The starting design was a nanobody directed at an acyl-CoA thioesterase domain-containing protein from Rhodococcus.

Target sequence: MATPPEFDVWIRLLTDLDFTAQERAAVLLDALPPGLFATLTMPVAIPTIEFTAHFTPEHLTADPRTLSPWYRLRHGTAWATDTLCVDESELFDSTGRLAARARQLRRILS

Starting nanobody: DVQLQASGGGSVQAGGSLRLSCVASQNLRPFLSMGWYRQVPGSQRERVALISKVLIAIAGSVEGRFTISRDNAKNSIYLQMNNLKPEDSAVYYCRALADGFYWGQGTQVTVSS

Here is the predicted structure of the unmutated complex.
Amino acid sequence: MATPPEFDVWIRLLTDLDFTAQERAAVLLDALPPGLFATLTMPVAIPTIEFTAHFTPEHLTADPRTLSPWYRLRHGTAWATDTLCVDESELFDSTGRLAARARQLRRILS
Amino acid sequence: DVQLQASGGGSVQAGGSLRLSCVASQNLRPFLSMGWYRQVPGSQRERVALISKVLIAIAGSVEGRFTISRDNAKNSIYLQMNNLKPEDSAVYYCRALADGFYWGQGTQVTVSS
Repeated sequence: MATPPEFDVWIRLLTDLDFTAQERAAVLLDALPPGLFATLTMPVAIPTIEFTAHFTPEHLTADPRTLSPWYRLRHGTAWATDTLCVDESELFDSTGRLAARARQLRRILS
Repeated sequence: DVQLQASGGGSVQAGGSLRLSCVASQNLRPFLSMGWYRQVPGSQRERVALISKVLIAIAGSVEGRFTISRDNAKNSIYLQMNNLKPEDSAVYYCRALADGFYWGQGTQVTVSS
């Protein structure tokens, strides 16, 4: 990533009873507000238009009971206009392996 | 109107610990999230930790040293800061997200080497 993302955090669910590794990753990929919130003085409604996630084969088949609940999430706004933004995310497991990537198109309502 | 009161800052030597507290004027159930930010003069506020009903996020720079928690009965969140380093020195702010961004007053943390 040529510029630092607005979010680079370790993240986990508080409870994820019976989630598959894929379900856990999918929820985490959608967990943070838009990267552009870092530039706002008040929240605005930014509903999702499209969300696409791609999971690595290893994570799709992993037993969640053997995985650490902690992931590193790198998340930021790739571009924005007055009415639209696209966020991109990379999710890494606790060992540093890529688990998933996502892209999210959102409408900016003001 | 939401009011947040942060406390627990102070001066400690490197390697020491502090626990910050943030008490809300109302129960925490309406909040989408709460968290801790910090700011060094001349810099932007930096996100340190976030907690919601379903998740916790911790900045990489403090992972393994700082822990965020919530006590709904006391309308409070906490930041446990262990193994403090001089670069952790900053004013720490509590924030709640609901129908707006609500900020507490800062509490100064100073870590001496």

Residues are numbered sequentially along each chain, not by an antibody scheme. All structures and binding changes here were computed by a model that scores predicted interfaces, and none was measured.

The nanobody's CDR2 lay alongside a target strand, with V54, I56 and I58 forming backbone hydrogen bonds to the target's L14, R12 and W10. Between them, binder L55 rested against target I11, L13 and A31, and binder A57 against V9 and I11. In CDR3, F101 covered the target loop from L40 to P43, while framework residues R47 and E63 met target F7 and W10.

The first step, K53H+I56F+I58Y, brought a large predicted loss. The model could not place this variant reliably. Binder I56 and I58 had both paired with the strand and touched target W70, whereas K53 only grazed L14. Two neighboring rings may have crowded the pairing, though no single mutation could be blamed.

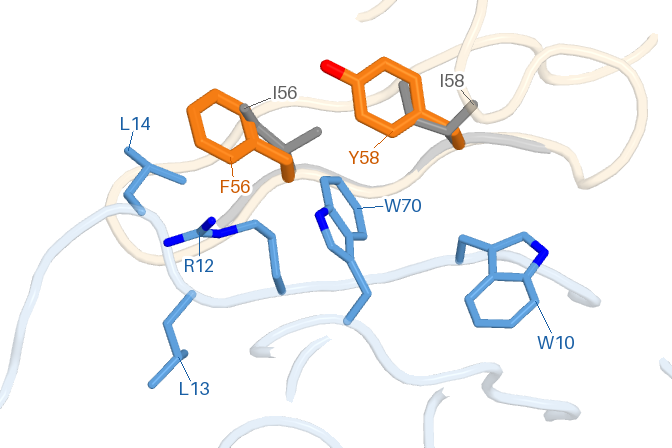
I56F and I58Y near target W10, R12, L13, L14 and W70, with old side chains in gray, new ones in orange and target residues in blue. Only one of the repeated predictions is pictured each time, with dashes for its possible hydrogen bonds; the text follows the consensus of the predictions, so the two can differ.

V54E left the score essentially unchanged. Glutamate kept the backbone hydrogen bond to target L14. That bond needs no particular side chain, which probably explains why a charge was tolerated here.

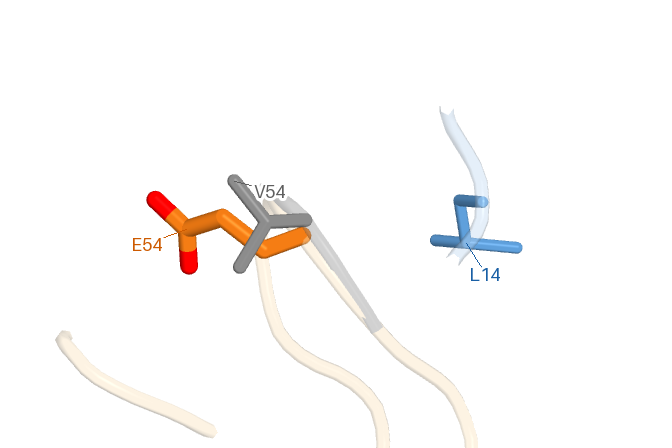
V54E beside target L14.

L55K was far inferior by the score, and gave no dependable pose. Leucine had sat among the target's nonpolar I11, L13 and A31, where a lysine would likely shed water without finding a compensating charge.

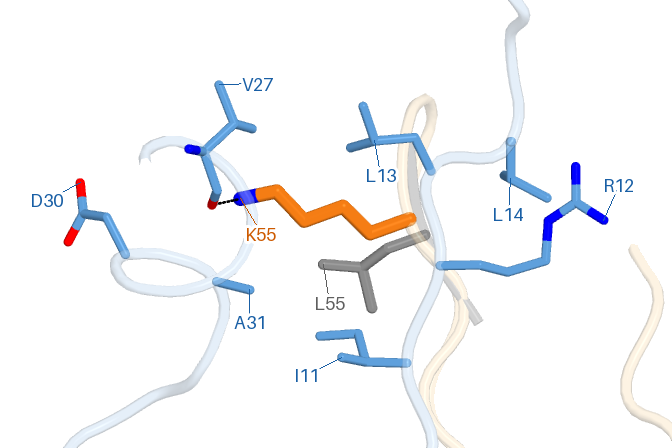
L55K with target I11, L13, V27, A31 and nearby residues.

V54T+I56L+I58L made little predicted difference. The backbone bonds survived, both leucines reached target W70, and binder L56 kept L14 while adding contact with R12. Side chains of similar size seemed able to fill the same roles.

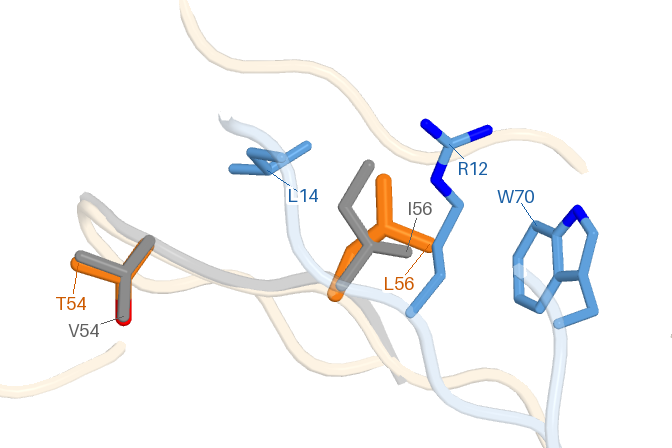
I56L and V54T with target R12, L14 and W70.

With F101Y, the score stayed about level. Tyrosine still lay over target T41, M42 and P43, although the L40 contact was gone. Keeping an aromatic ring apparently preserved what mattered on this loop.

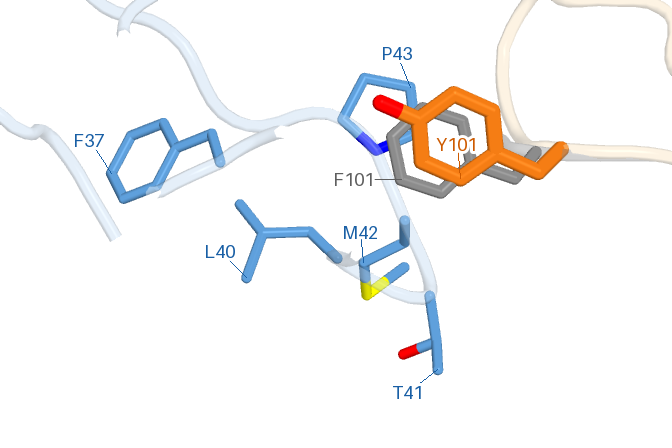
F101Y with target F37 and L40 through P43.

A large predicted loss followed L50R+G100A+F101V. Binder position 50, previously just brushing target L32, gained a hydrogen bond to the backbone of A31. However, neither A100 nor V101 held a lasting contact, where G100 had skimmed P43 and F101 had covered the loop. Losing the ring is a plausible cause, but the arginine or alanine may have contributed.

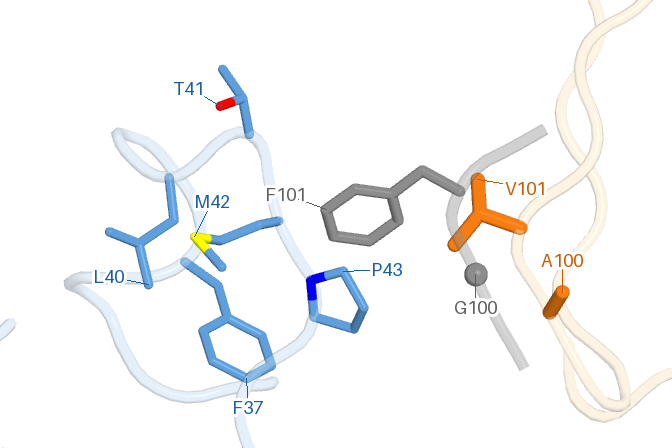
F101V and G100A with target F37 and L40 through P43.

V54I scored on a par with the working design, which was still the starting sequence. The backbone bond to target L14 persisted, and the extra carbon brought no evident benefit.

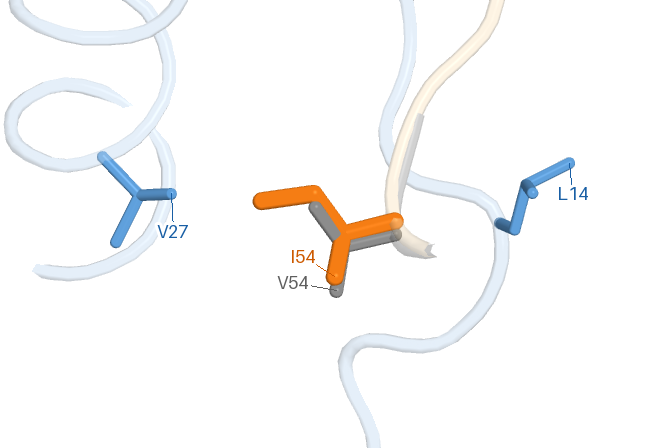
V54I with target L14 and V27.

V54L+I58L was superior by the score and became the working design. Binder L54 still bonded to target L14, and L58 still bonded to W10 and touched W70, so these contacts did not explain the gain. I58L had already appeared in a neutral combination, which hints at a role for L54, but neither mutation was tested alone.

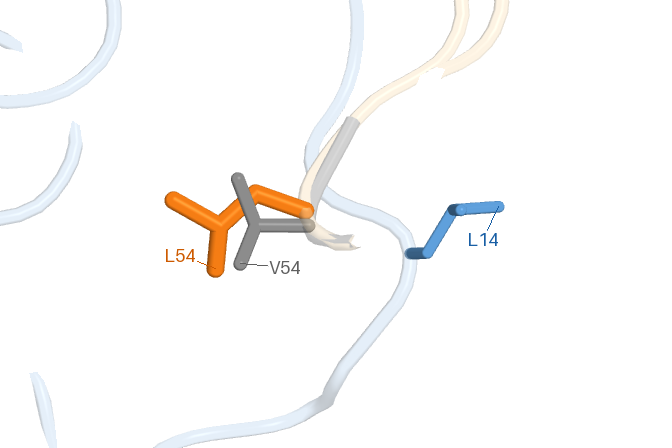
V54L next to target L14.

I56D+A57Y produced a steep predicted loss and left the binding pose uncertain. Aspartate put a charge where isoleucine had leaned on target L14, and tyrosine put a large ring where alanine had fitted against V9 and I11. Either could have disrupted the strand pairing.

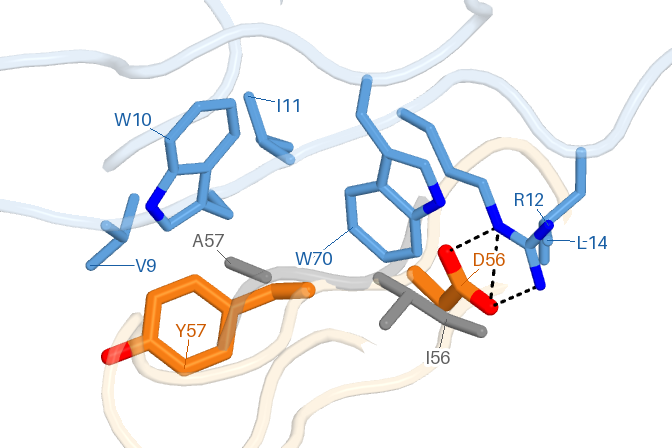
I56D and A57Y with target V9 through R12, L14 and W70.

S52Q+L54Y+L58K scored far below the working design. The backbone bonds held, binder Q52 lightly touched target A31 as well as L14, and Y54 reached T15. Binder I56 added contacts with R12 and W70, while F101 lost the one it had in the working design with target F37. K58 still met W70, and a charge against that ring may have been costly, but the contacts offered no clear cause.

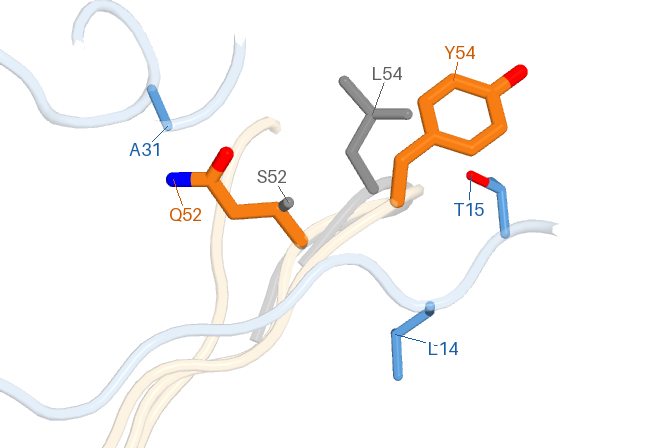
L54Y and S52Q with target L14, T15 and A31.

For L55E, the predicted loss was large. Glutamate retained leucine's contacts with target I11, L13 and A31 and added R12. Occupying the site was evidently not enough, probably because a carboxylate is costly to bury among nonpolar side chains.

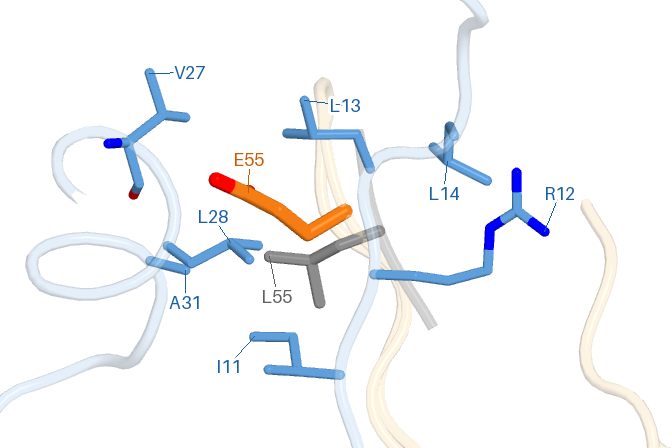
L55E with target I11 through L14, V27, L28 and A31.

L55G+I56R also proved far inferior by the score, with no trustworthy placement on the target. Glycine removed the side chain that had met target I11, L13 and A31, and arginine replaced the nonpolar contact with L14 by a charged group close to target R12. Their separate effects were unknown.

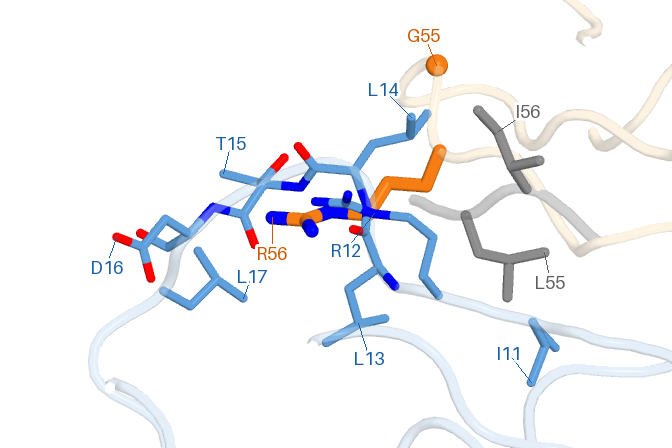
L55G and I56R, laid onto the working design's pose, with target I11 through L17.

L55K, now made in the design carrying L54 and L58, again gave a large predicted loss. This time lysine had a modelled position, touching target V27, L28 and A31 and hydrogen bonding to the V27 backbone, but it no longer met I11 or L13. The new bond apparently did not repay the lost nonpolar contacts. With charges of both signs faring badly, the site appeared to prefer an uncharged residue.

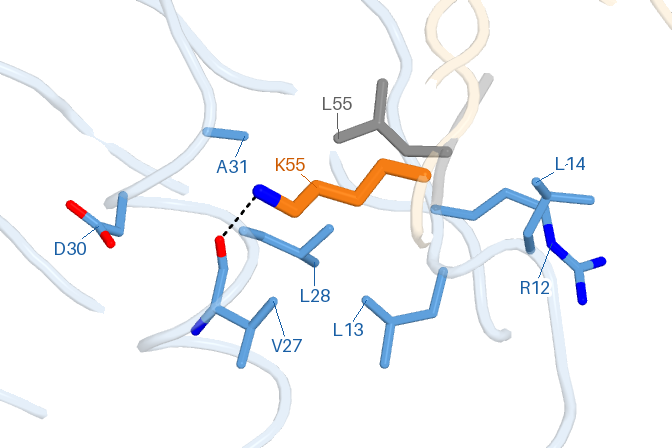
L55K with target R12 through L14, V27, L28, D30 and A31.

L55V yielded a predicted gain and was carried into the working design. Valine kept the contacts with target I11, L13 and A31 and added R12. Glutamate had touched the same residues, so the difference between them likely lay in chemistry. Valine is nonpolar, and its branching near the backbone suits an extended strand, which may account for its edge over leucine.

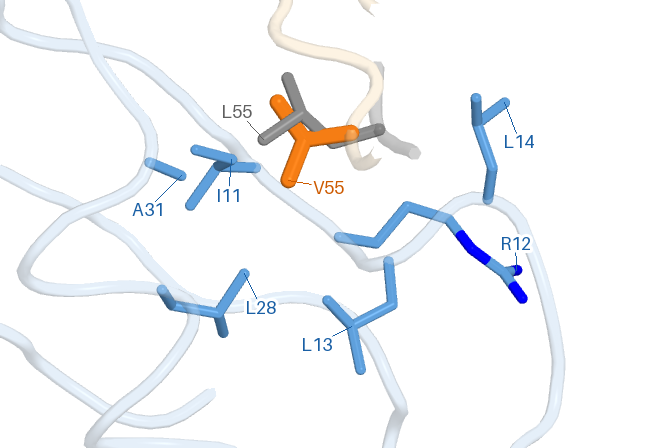
L55V with target I11 through L14, L28 and A31.

L54I+F101Y had no appreciable effect on the score and was not kept. Binder I54 maintained the backbone bond to target L14. Y101 stayed on T41, M42 and P43 but gave up target F37 and L40, again at little apparent cost.

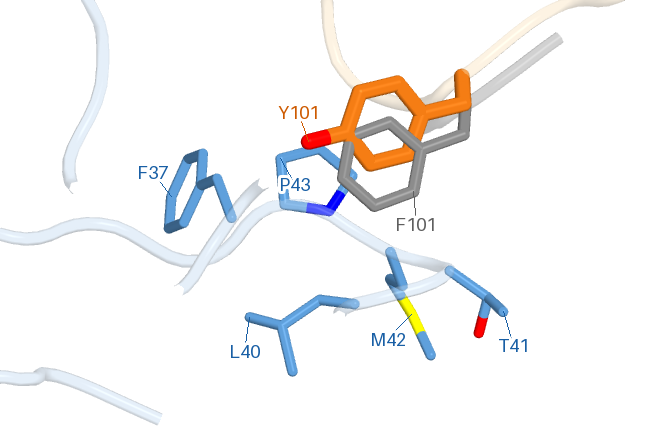
F101Y with target F37 and L40 through P43.

V55Y+L58F+D99N was superior by the score and became the working design. Binder Y55 kept target I11 and A31, exchanging R12 and L13 for L32. F58 preserved the W10 backbone bond and the W70 contact, and N99, like the aspartate before it, only skimmed M42 and P43. Elsewhere, binder I51 lost target L14, while the framework engaged the target's N-terminus: binder Y37 met T3, R45 met M1, and R47 hydrogen bonded to the P4 backbone. The gain could have come from the rings, the removed charge or these added contacts.

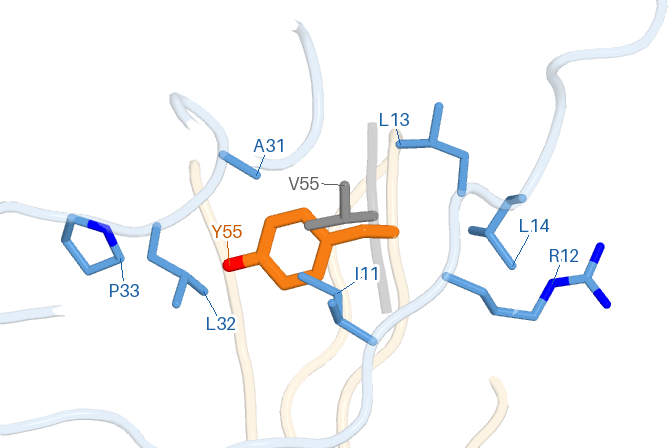
V55Y with target I11 through L14 and A31 through P33.

That design was the best overall. It differed from the start by V54L+L55Y+I58F+D99N, with a large predicted gain and a confidently modelled interface.

Final nanobody: DVQLQASGGGSVQAGGSLRLSCVASQNLRPFLSMGWYRQVPGSQRERVALISKLYIAFAGSVEGRFTISRDNAKNSIYLQMNNLKPEDSAVYYCRALANGFYWGQGTQVTVSS

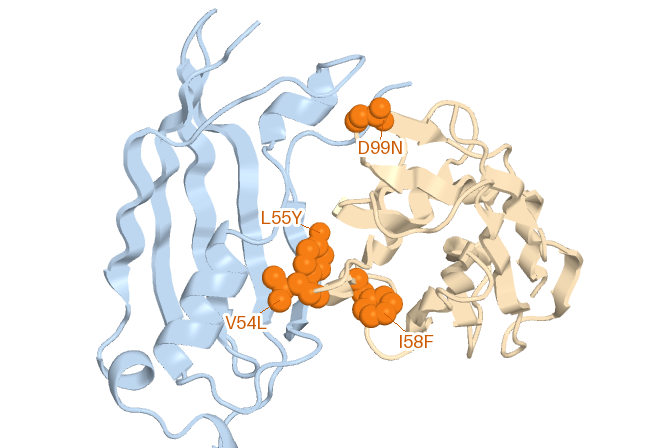
The whole final complex, with the target in pale blue, the binder in pale orange and side chains that differ from the start as orange spheres.

For this target, the predictions favor a CDR2 that pairs with the strand through backbone bonds from binder positions 54, 56 and 58 to target L14, R12 and W10. Position 55 needs an uncharged, largely hydrophobic side chain against target I11 and A31. Valine was superior to leucine by the score, tyrosine served in the best design, and lysine and glutamate should be avoided. Position 54 was more permissive, accepting even glutamate, although the final leucine lay against target L13 and V27.

The favored designs had isoleucine at 56, a small alanine at 57 against target V9 and I11, and leucine or phenylalanine at 58 against W70. Charges at 56 or 58, rings at 56 or 57, and glycine at 55 appeared only in combinations with large predicted losses, so they are suspect without being individually ruled out.

Beyond the strand, the predictions favor an aromatic residue at binder 101, either phenylalanine or tyrosine, over the target's T41 to P43 loop. The best design supported it with L97 against target P33, F37 and P43, and with framework contacts along the target's N-terminus. A new hydrogen bond is a poor reason to give up nonpolar contact here, since both variants that made that trade were predicted to bind far less well.